# Fitting a minibinder to steroid delta-isomerase

A loop phenylalanine, followed by an alanine and a proline, marks this site on steroid delta-isomerase from Mycobacteriaceae. Nonpolar strand residues lie nearby, with acidic side chains around the edges. The binder is an 88-residue helical miniprotein. Every structure and change in binding described here is a computational prediction, not an observation.

Target sequence: MSSTSDDQIAEVIRRYVSLLATGSTDDLLELFAEDATVADPVGSDVRAGRNEIREFFSTLQQLERQTELVLLRVVGNEAAFSFTITFKVGDTPMRLQPIDTMTFDRDGKITSVRSYFAPTDLAEV

Starting binder: MSEEEKKLSEELKRELYVRLAKAIVFGRTPEELLKEYEKVVEEHKDVPPEQYKAVVEVLEDFKKFLSPEGQKLTDADIEEIKERYGVE

In silico complex, binder last:
């Protein structure tokens, strides 16, 4: 196997999902390689590098939200997983269940995130 | 306000909050959110009088997700809506 094990990748993904709910943007960024990319959702502008990724995640920090990992598969230095995120806007509760893929470098840092969902996947609870 | 008008006002408010939620999820930068905010203002500047409070309520919540500069730039939009419908 490479220098990164399946258990290490799974732990990073569990931490990523947890930090989306309760973590600081700085804690999230520590999981990423310096030149990582984020396509979230796929089809939107790709964010590249720490500054763009920081801006992207900072908006979530303003939401009261909860996350739960649903399903995870790790193969080599790649993974696919699904999680739920629930949050409120005003008094309106919302829920999304993205399907994500990630790639990792030899140090276990995230090198890419691709998140698959469409507008119709965002549901009022 | 009639029960029908109250129901339509609540329906508009929920639709706008869903739209805000979509903007947050898809447009995650301050610039992208400001762009969507301005679209909502343009599309709803001529609503039936009974619905303007619902529009203002959502826009006030939407502003909270904008940068400090975006919040300053958008104050006039809300005041224009209030002046159009709120004077009596």
């Amino acid at each position: 196997m490479s220098s990164t094990s399946d258990d290490q990748i799974a732990e990073v993904i569990r931490r990523y999902v947890s930090l989306l709910a309760t973590g600081s943007t700085d804690d999230l960024l520590e999981l990423f390689a310096e030149d990582a990319t984020v396509a979230d959702p796929v089809g939107s502008d790709v964010r590249a590098g720490r500054n763009e990724i920081r801006e992207f995640f900072s908006t979530l920090q303003q939401l009261e939200r909860q996350t739960e990992l649903v399903l995870l598969r790790v193969v080599g230095n790649e993974a696919a997983f699904s999680f739920t995120i629930t949050f409120k806007v005003g008094d309106t509760p919302m829920r999304l269940q993205p399907i994500d893929t990630m790639t990792f470098d030899r140090d276990g840092k995230i090198t890419s995130v691709r998140s698959y969902f469409a507008p119709t996947d965002l549901a009022e609870v | 306000m009639s029960e029908e008008e109250k129901k339509l006002s609540e329906e508009l408010k929920r639709e706008l909050y869903v739209r805000l939620a979509k903007a947050i999820v898809f447009g995650r930068t301050p610039e992208e959110l400001l762009k969507e905010y301005e679209k909502v203002v343009e599309e709803h500047k001529d609503v039936p009088p009974e619905q303007y409070k619902a529009v203002v309520e959502v826009l006030e919540d939407f502003k909270k997700f904008l940068s400090p500069e975006g919040q300053k730039l958008t104050d006039a939009d809300i005041e224009e809506i209030k002046e159009r419908y709120g004077v009596e």

That phenylalanine is the target's F117, and the binder covers it with V25 and F26 from helix 1. The rest of this helix meets the target's F87, V89, M94, L122 and E124, while helix 3 reaches the target's Q62 and L63. Each round makes replacements in the working design, the best binder so far, and is judged against it.

## Helix 1 and the nonpolar patch

Round 1 combines A21E, F26Y, R28M and F65E, and the result is a large predicted loss. The variant cannot be placed reliably, so only the old contacts offer clues. The binder's A21 lies against the target's F87 and M94, and its F65 against the target's Q62 and L63. Glutamates would plausibly be costly in such places, though no single replacement can be blamed.

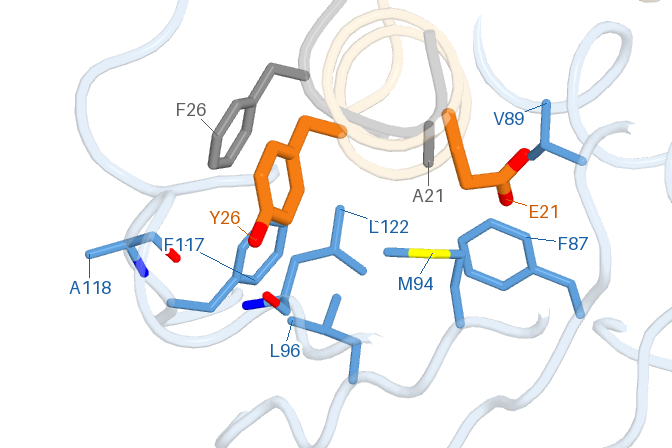
F26Y and A21E laid onto the earlier pose near the target's F87, M94 and F117, with old side chains gray, new ones orange and target residues blue. Each close-up shows one of several predicted models, with close polar atoms joined by dashes; the discussion ignores those that don't recur across predictions.

Round 2 tries Y17R alone, which is predicted to weaken binding. The binder's tyrosine rests on the target's V89 and G90. With arginine the pose is uncertain; in these surroundings, a flexible chain may be a poor substitute for the flat ring.

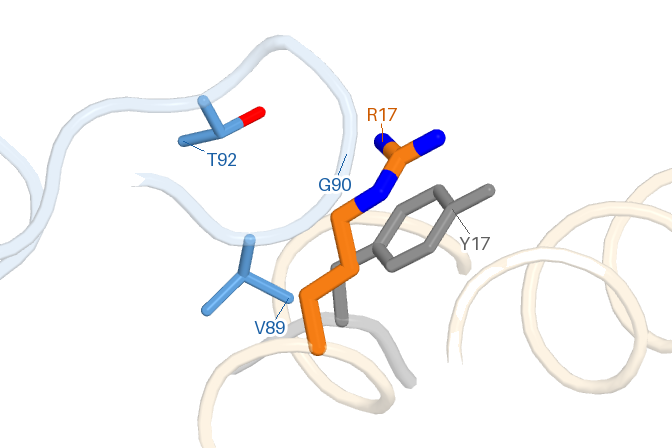
Y17R beside the target's V89, G90 and T92.

In round 3, A21V, V25I, D46S and F65H together underperform in silico. No dependable pose emerges. Valine and isoleucine add branched bulk where the binder meets the target's F87, and histidine makes binder position 65 more polar. The binder's D46 has no lasting contact to lose.

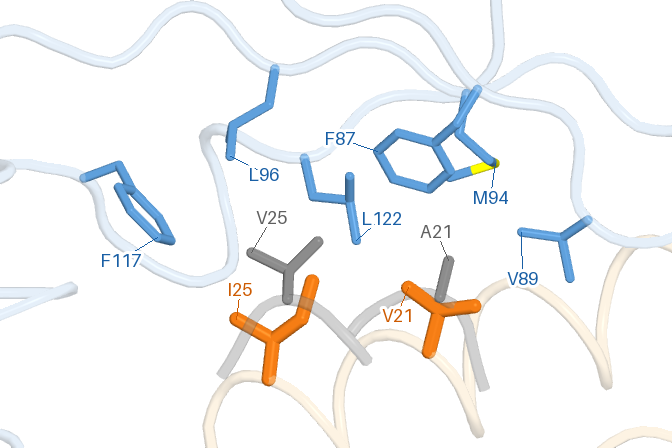
V25I and A21V near the target's F87, M94 and F117.

## The polar rim

Round 4 makes T29Q, a replacement predicted to be deleterious. The binder's T29 sits in the loop after helix 1 and only grazes the target's R47. That faint contact does not explain the loss, and the variant's placement is unresolved.

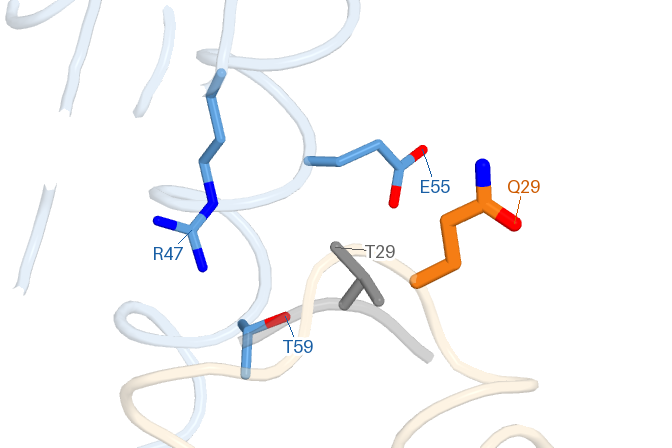
T29Q near the target's R47, E55 and T59.

K64I, in round 5, gives a predicted loss. The lysine, on binder helix 3, just brushes the target's Q62. Isoleucine removes a charge at the rim, but without a trustworthy pose the cause stays open.

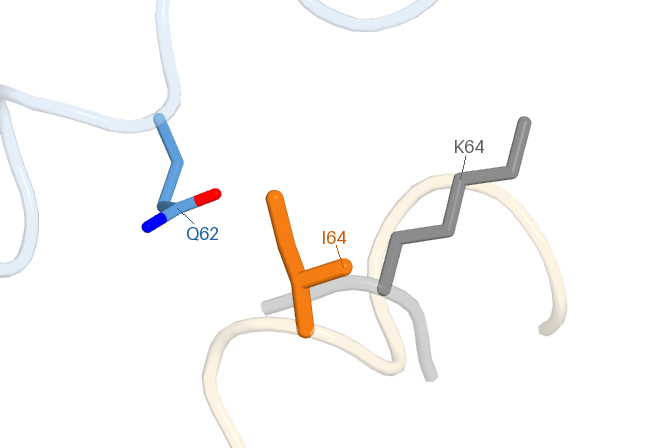
K64I beside the target's Q62.

Round 6 tests E32L on helix 2, and it underperforms in silico. The binder's E32 lies close to the target's D45, so leucine might be expected to relieve a repulsion. Any such relief is not enough, and there is no reliable pose to show why.

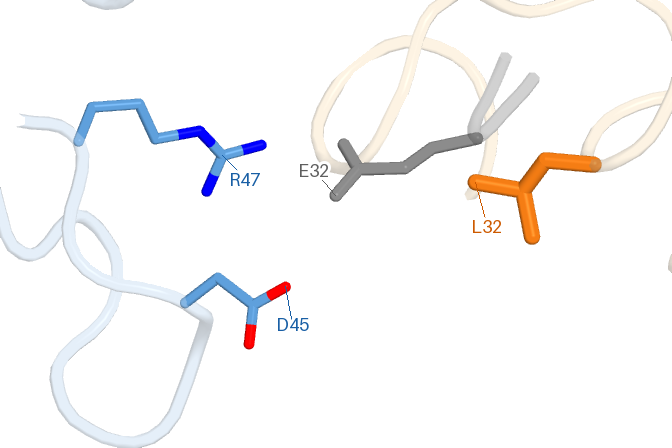
E32L laid onto the earlier pose near the target's D45 and R47.

Round 7 brings R28K, E32D, K64H and F65A, a set predicted to weaken binding. The binder's R28 forms a salt bridge with the target's D40 and leans on the target's F56. Lysine keeps the charge with less reach, while alanine removes the binder's ring from the target's Q62 and L63. Either could matter, but the new contacts are unknown.

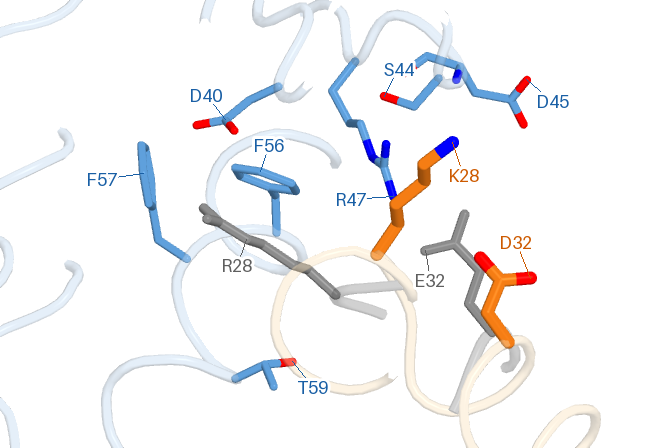
R28K and E32D laid onto the earlier pose near the target's D40, D45 and F56.

## Along the face of helix 1

R14W, A21M, K22W and D61L make up round 8, with a large predicted loss. Tryptophan cannot keep the salt bridge from the binder's R14 to the target's E124, and another bulky ring replaces the lysine lying on the target's L122. The variant finds no convincing pose, so the methionine and leucine cannot be judged separately.

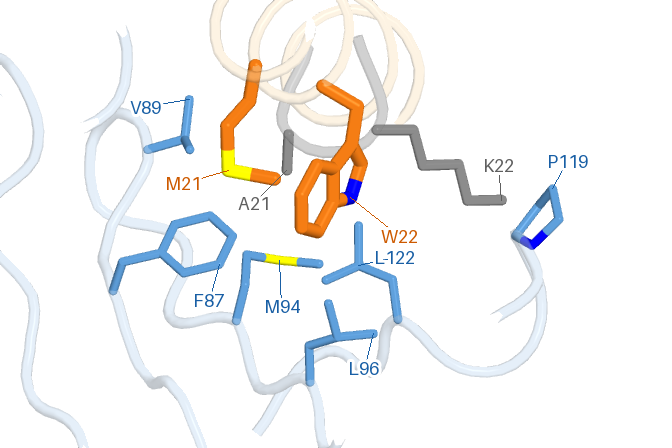
A21M and K22W laid onto the earlier pose near the target's F87, M94 and L122.

Round 9 combines L20A, A21G, R28E and E32Y and is predicted to be deleterious. The first two trim binder side chains that cover the target's V89, F87 and M94, and glycine tends to loosen a helix. R28E also puts an acid where the binder paired with the target's D40. These are likely costs, though the pose is too uncertain to confirm them.

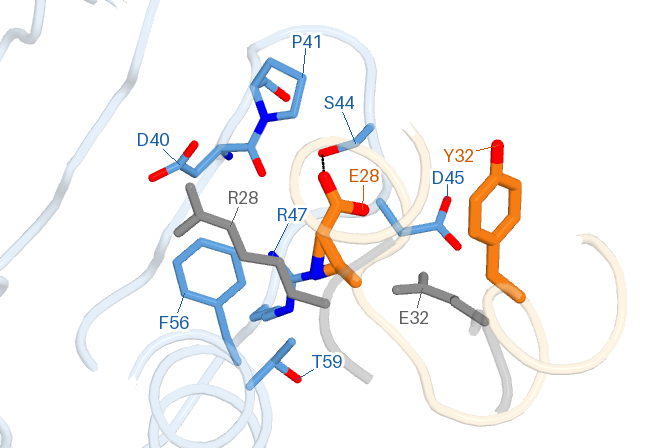
R28E and E32Y near the target's D40, D45 and F56.

## Helices 2 and 3

Round 10 makes D61E, which is predicted to strengthen binding. The aspartate on binder helix 3 hardly reaches the target's G90. Glutamate, one carbon longer, settles against that glycine and hydrogen-bonds to its backbone. The charge is the same, so reach is the likely advantage. D61E enters the working design.

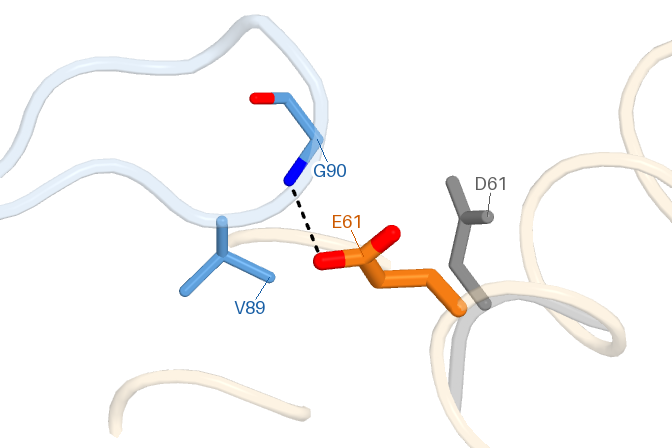
D61E beside the target's V89 and G90.

In round 11, L34I underperforms in silico. Neither side chain at this helix 2 position keeps contact with the target, so the interface offers no explanation. Isoleucine may fit the binder's own helix less well.

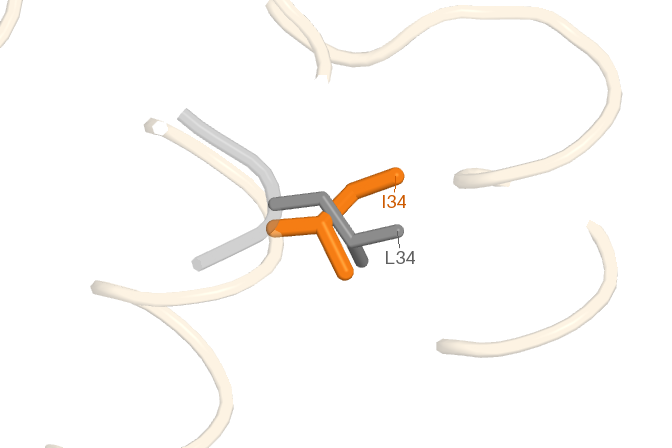
L34I, with no target residue close enough to draw.

## Helix 1, its loop and the target's strands

Round 12 tries Y17K, A21V, K22Q and G27L, and the predicted loss is large. In the working design, the binder's Y17 covers the target's V89, G90 and T92; lysine only skims this area. The binder's V21 meets the target's V89 and M94 but not F87, while its Q22 stays on the target's L122. The backbone hydrogen bond from binder position 27 to the target's R47 disappears. Several contacts thus erode together.

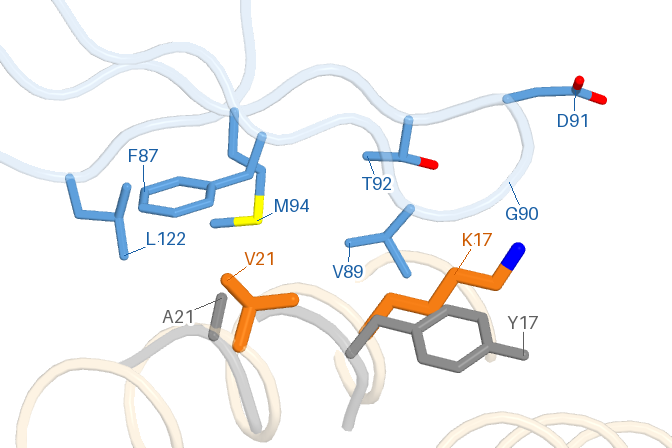
A21V and Y17K near the target's F87, V89, T92 and M94.

K22I, I24Y, F26W and E61Q, tested in round 13, are predicted to weaken binding greatly. The binder's F26 fits against the target's P41, F117, A118 and P119, and its I24 against the target's L63, so larger rings may crowd both spots. The binder's contacts with the target's L122 and G90 are also at stake. No credible pose is available to separate these effects.

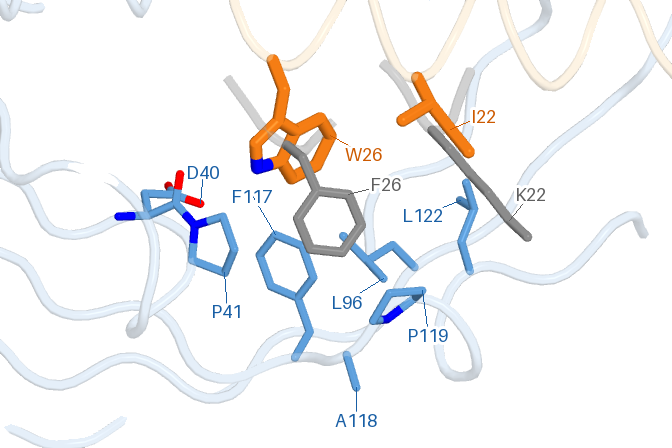
F26W and K22I laid onto the earlier pose near the target's P41, F117, P119 and L122.

Round 14 combines Y17R, P48S, E61D and F65Y, which underperform by a wide margin in silico. The binding arrangement is unclear, but E61D undoes the extension toward the target's G90 while Y17R removes the ring beside it. F65Y adds a hydroxyl near the target's Q62 and L63. The binder's P48 has no regular target partner.

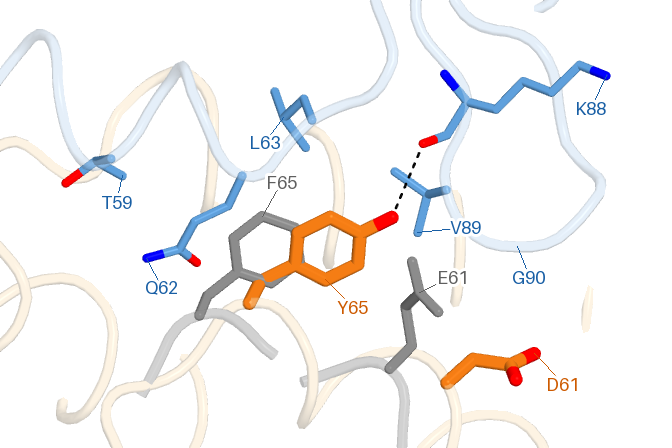
F65Y and E61D near the target's Q62, L63 and G90.

Round 15 tests Y17R alone, now with the binder's E61 present, and gives a large predicted loss. Of the tyrosine's partners on the target, arginine keeps only V89. The binder's E61 also lets go of the target's G90, and its L20 leaves the target's V89, although its F62 moves in. In this setting, the ring seems to support neighboring contacts too.

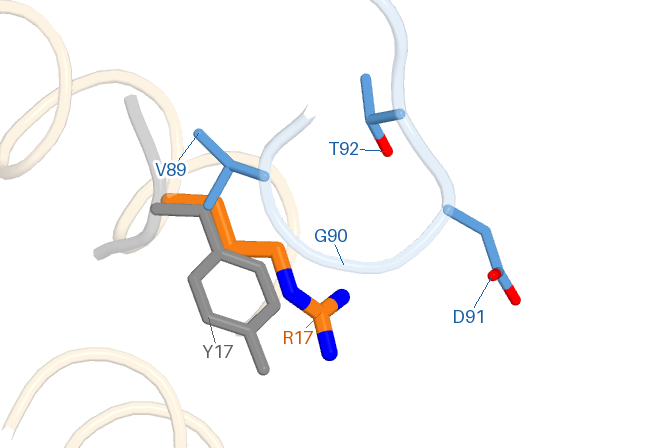
Y17R near the target's V89, G90, D91 and T92.

G27A, in round 16, is predicted to be deleterious. The binder's loop loses its backbone hydrogen bond to the target's R47. Farther off, the binder's A21 parts from the target's F87, and its E61 loses the hydrogen bond to the target's G90. Glycine may permit a loop shape that alanine resists.

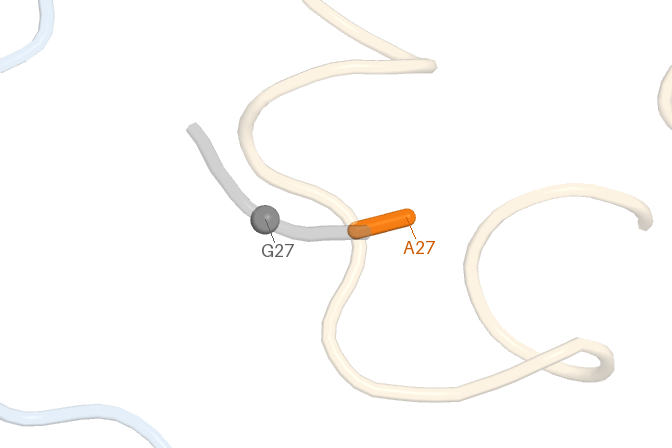
G27A, with the old binder laid onto the new pose and no target residue close enough to draw.

Round 17 joins Y17R, A21M, R28A and K64P for a large predicted gain. The binder's R17 now lies along the target's V89, G90 and T92 and hydrogen-bonds to T92. Its M21 spans the target's F87, V89 and M94, a nonpolar surface suited to a long, flexible side chain. Its P64 rests on the target's Q62, which lysine only brushed. The binder's R28 by now only grazes the target's T59, so alanine probably sacrifices little.

Nearby, the binder's F62 takes over from its L20 on the target's V89, and its I24 leaves the target's L63. Y17R alone is a predicted loss, and A21M also appears in a losing set, so the credit belongs to the combination. All four carry forward.

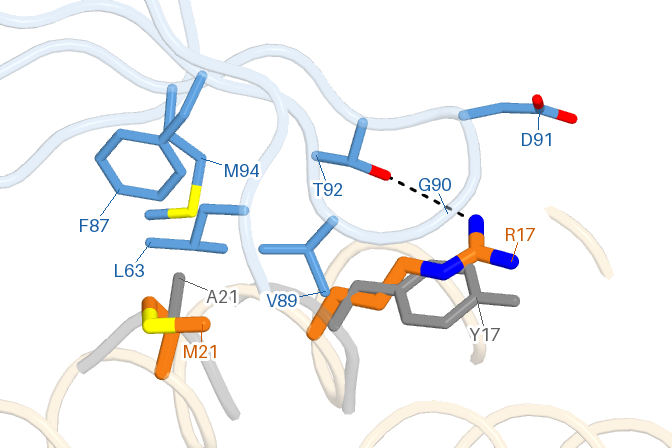
Y17R and A21M near the target's F87, V89, T92 and M94.

## The target's C-terminal stretch

Round 18 makes K22R, V25L, H44R and T74I, and the variant outperforms the working design in silico. The binder's K22 already hydrogen-bonds to the target's P119 backbone. Arginine keeps that bond, adds one to the target's L122 backbone and lies along the target's P119, T120 and L122, as its broad, donor-rich tip allows. The binder's L25 keeps valine's partners, the target's F117 and L122, while its M21 trades the target's V89 for L122. The binder's R44 and I74 make no persistent target contact. K22R is the most visible contributor, but it is not tested alone. All four are kept.

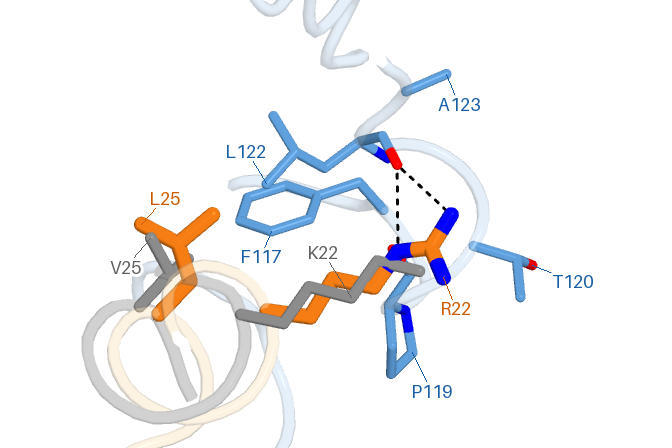
K22R and V25L near the target's F117, P119, T120 and L122.

## What this target asks of a binder

The round 18 design is the best overall, with a confidently modelled interface and a large predicted gain over the start. It carries Y17R, A21M, K22R, V25L, R28A, H44R, D61E, K64P and T74I.

Final binder: MSEEEKKLSEELKRELRVRLMRAILFGATPEELLKEYEKVVEERKDVPPEQYKAVVEVLEEFKPFLSPEGQKLIDADIEEIKERYGVE

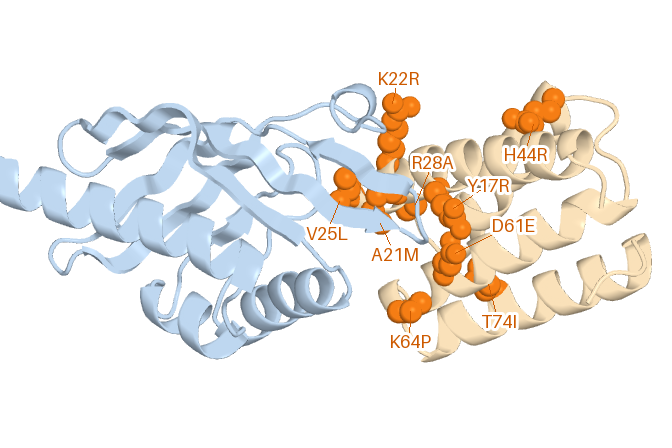
The final complex, with the target pale blue, the binder pale orange and side chains that differ from the start as orange spheres.

The predictions favor a nonpolar center on binder helix 1: V18 on the target's M94, M21 across its F87, M94 and L122, L25 on its F117 and L122, and F26 against its P41 and F117 to P119. Binder helix 3 adds aromatic rings, with F62 on the target's V89 and F65 on its T59, Q62 and L63.

Around that center, they favor long side chains that both pack and make polar contacts. The binder's R14 pairs with the target's E124, its R22 bonds to the target's P119 and L122 backbone, and its R17 bonds to the target's T92 and V89 backbone. Arginine at 17 is favored only alongside the other round 17 replacements; without them, tyrosine does better. Glutamate at binder position 61 helps when introduced, though its contact with the target's G90 is not among those in the final model.

The single replacements to avoid, by these predictions, are G27A, T29Q, E32L, L34I and K64I. Charge at binder position 21, bulkier rings at 22 or 26, and replacing the binder's R14 or F65 also look unfavorable, though that evidence comes only from combined replacements.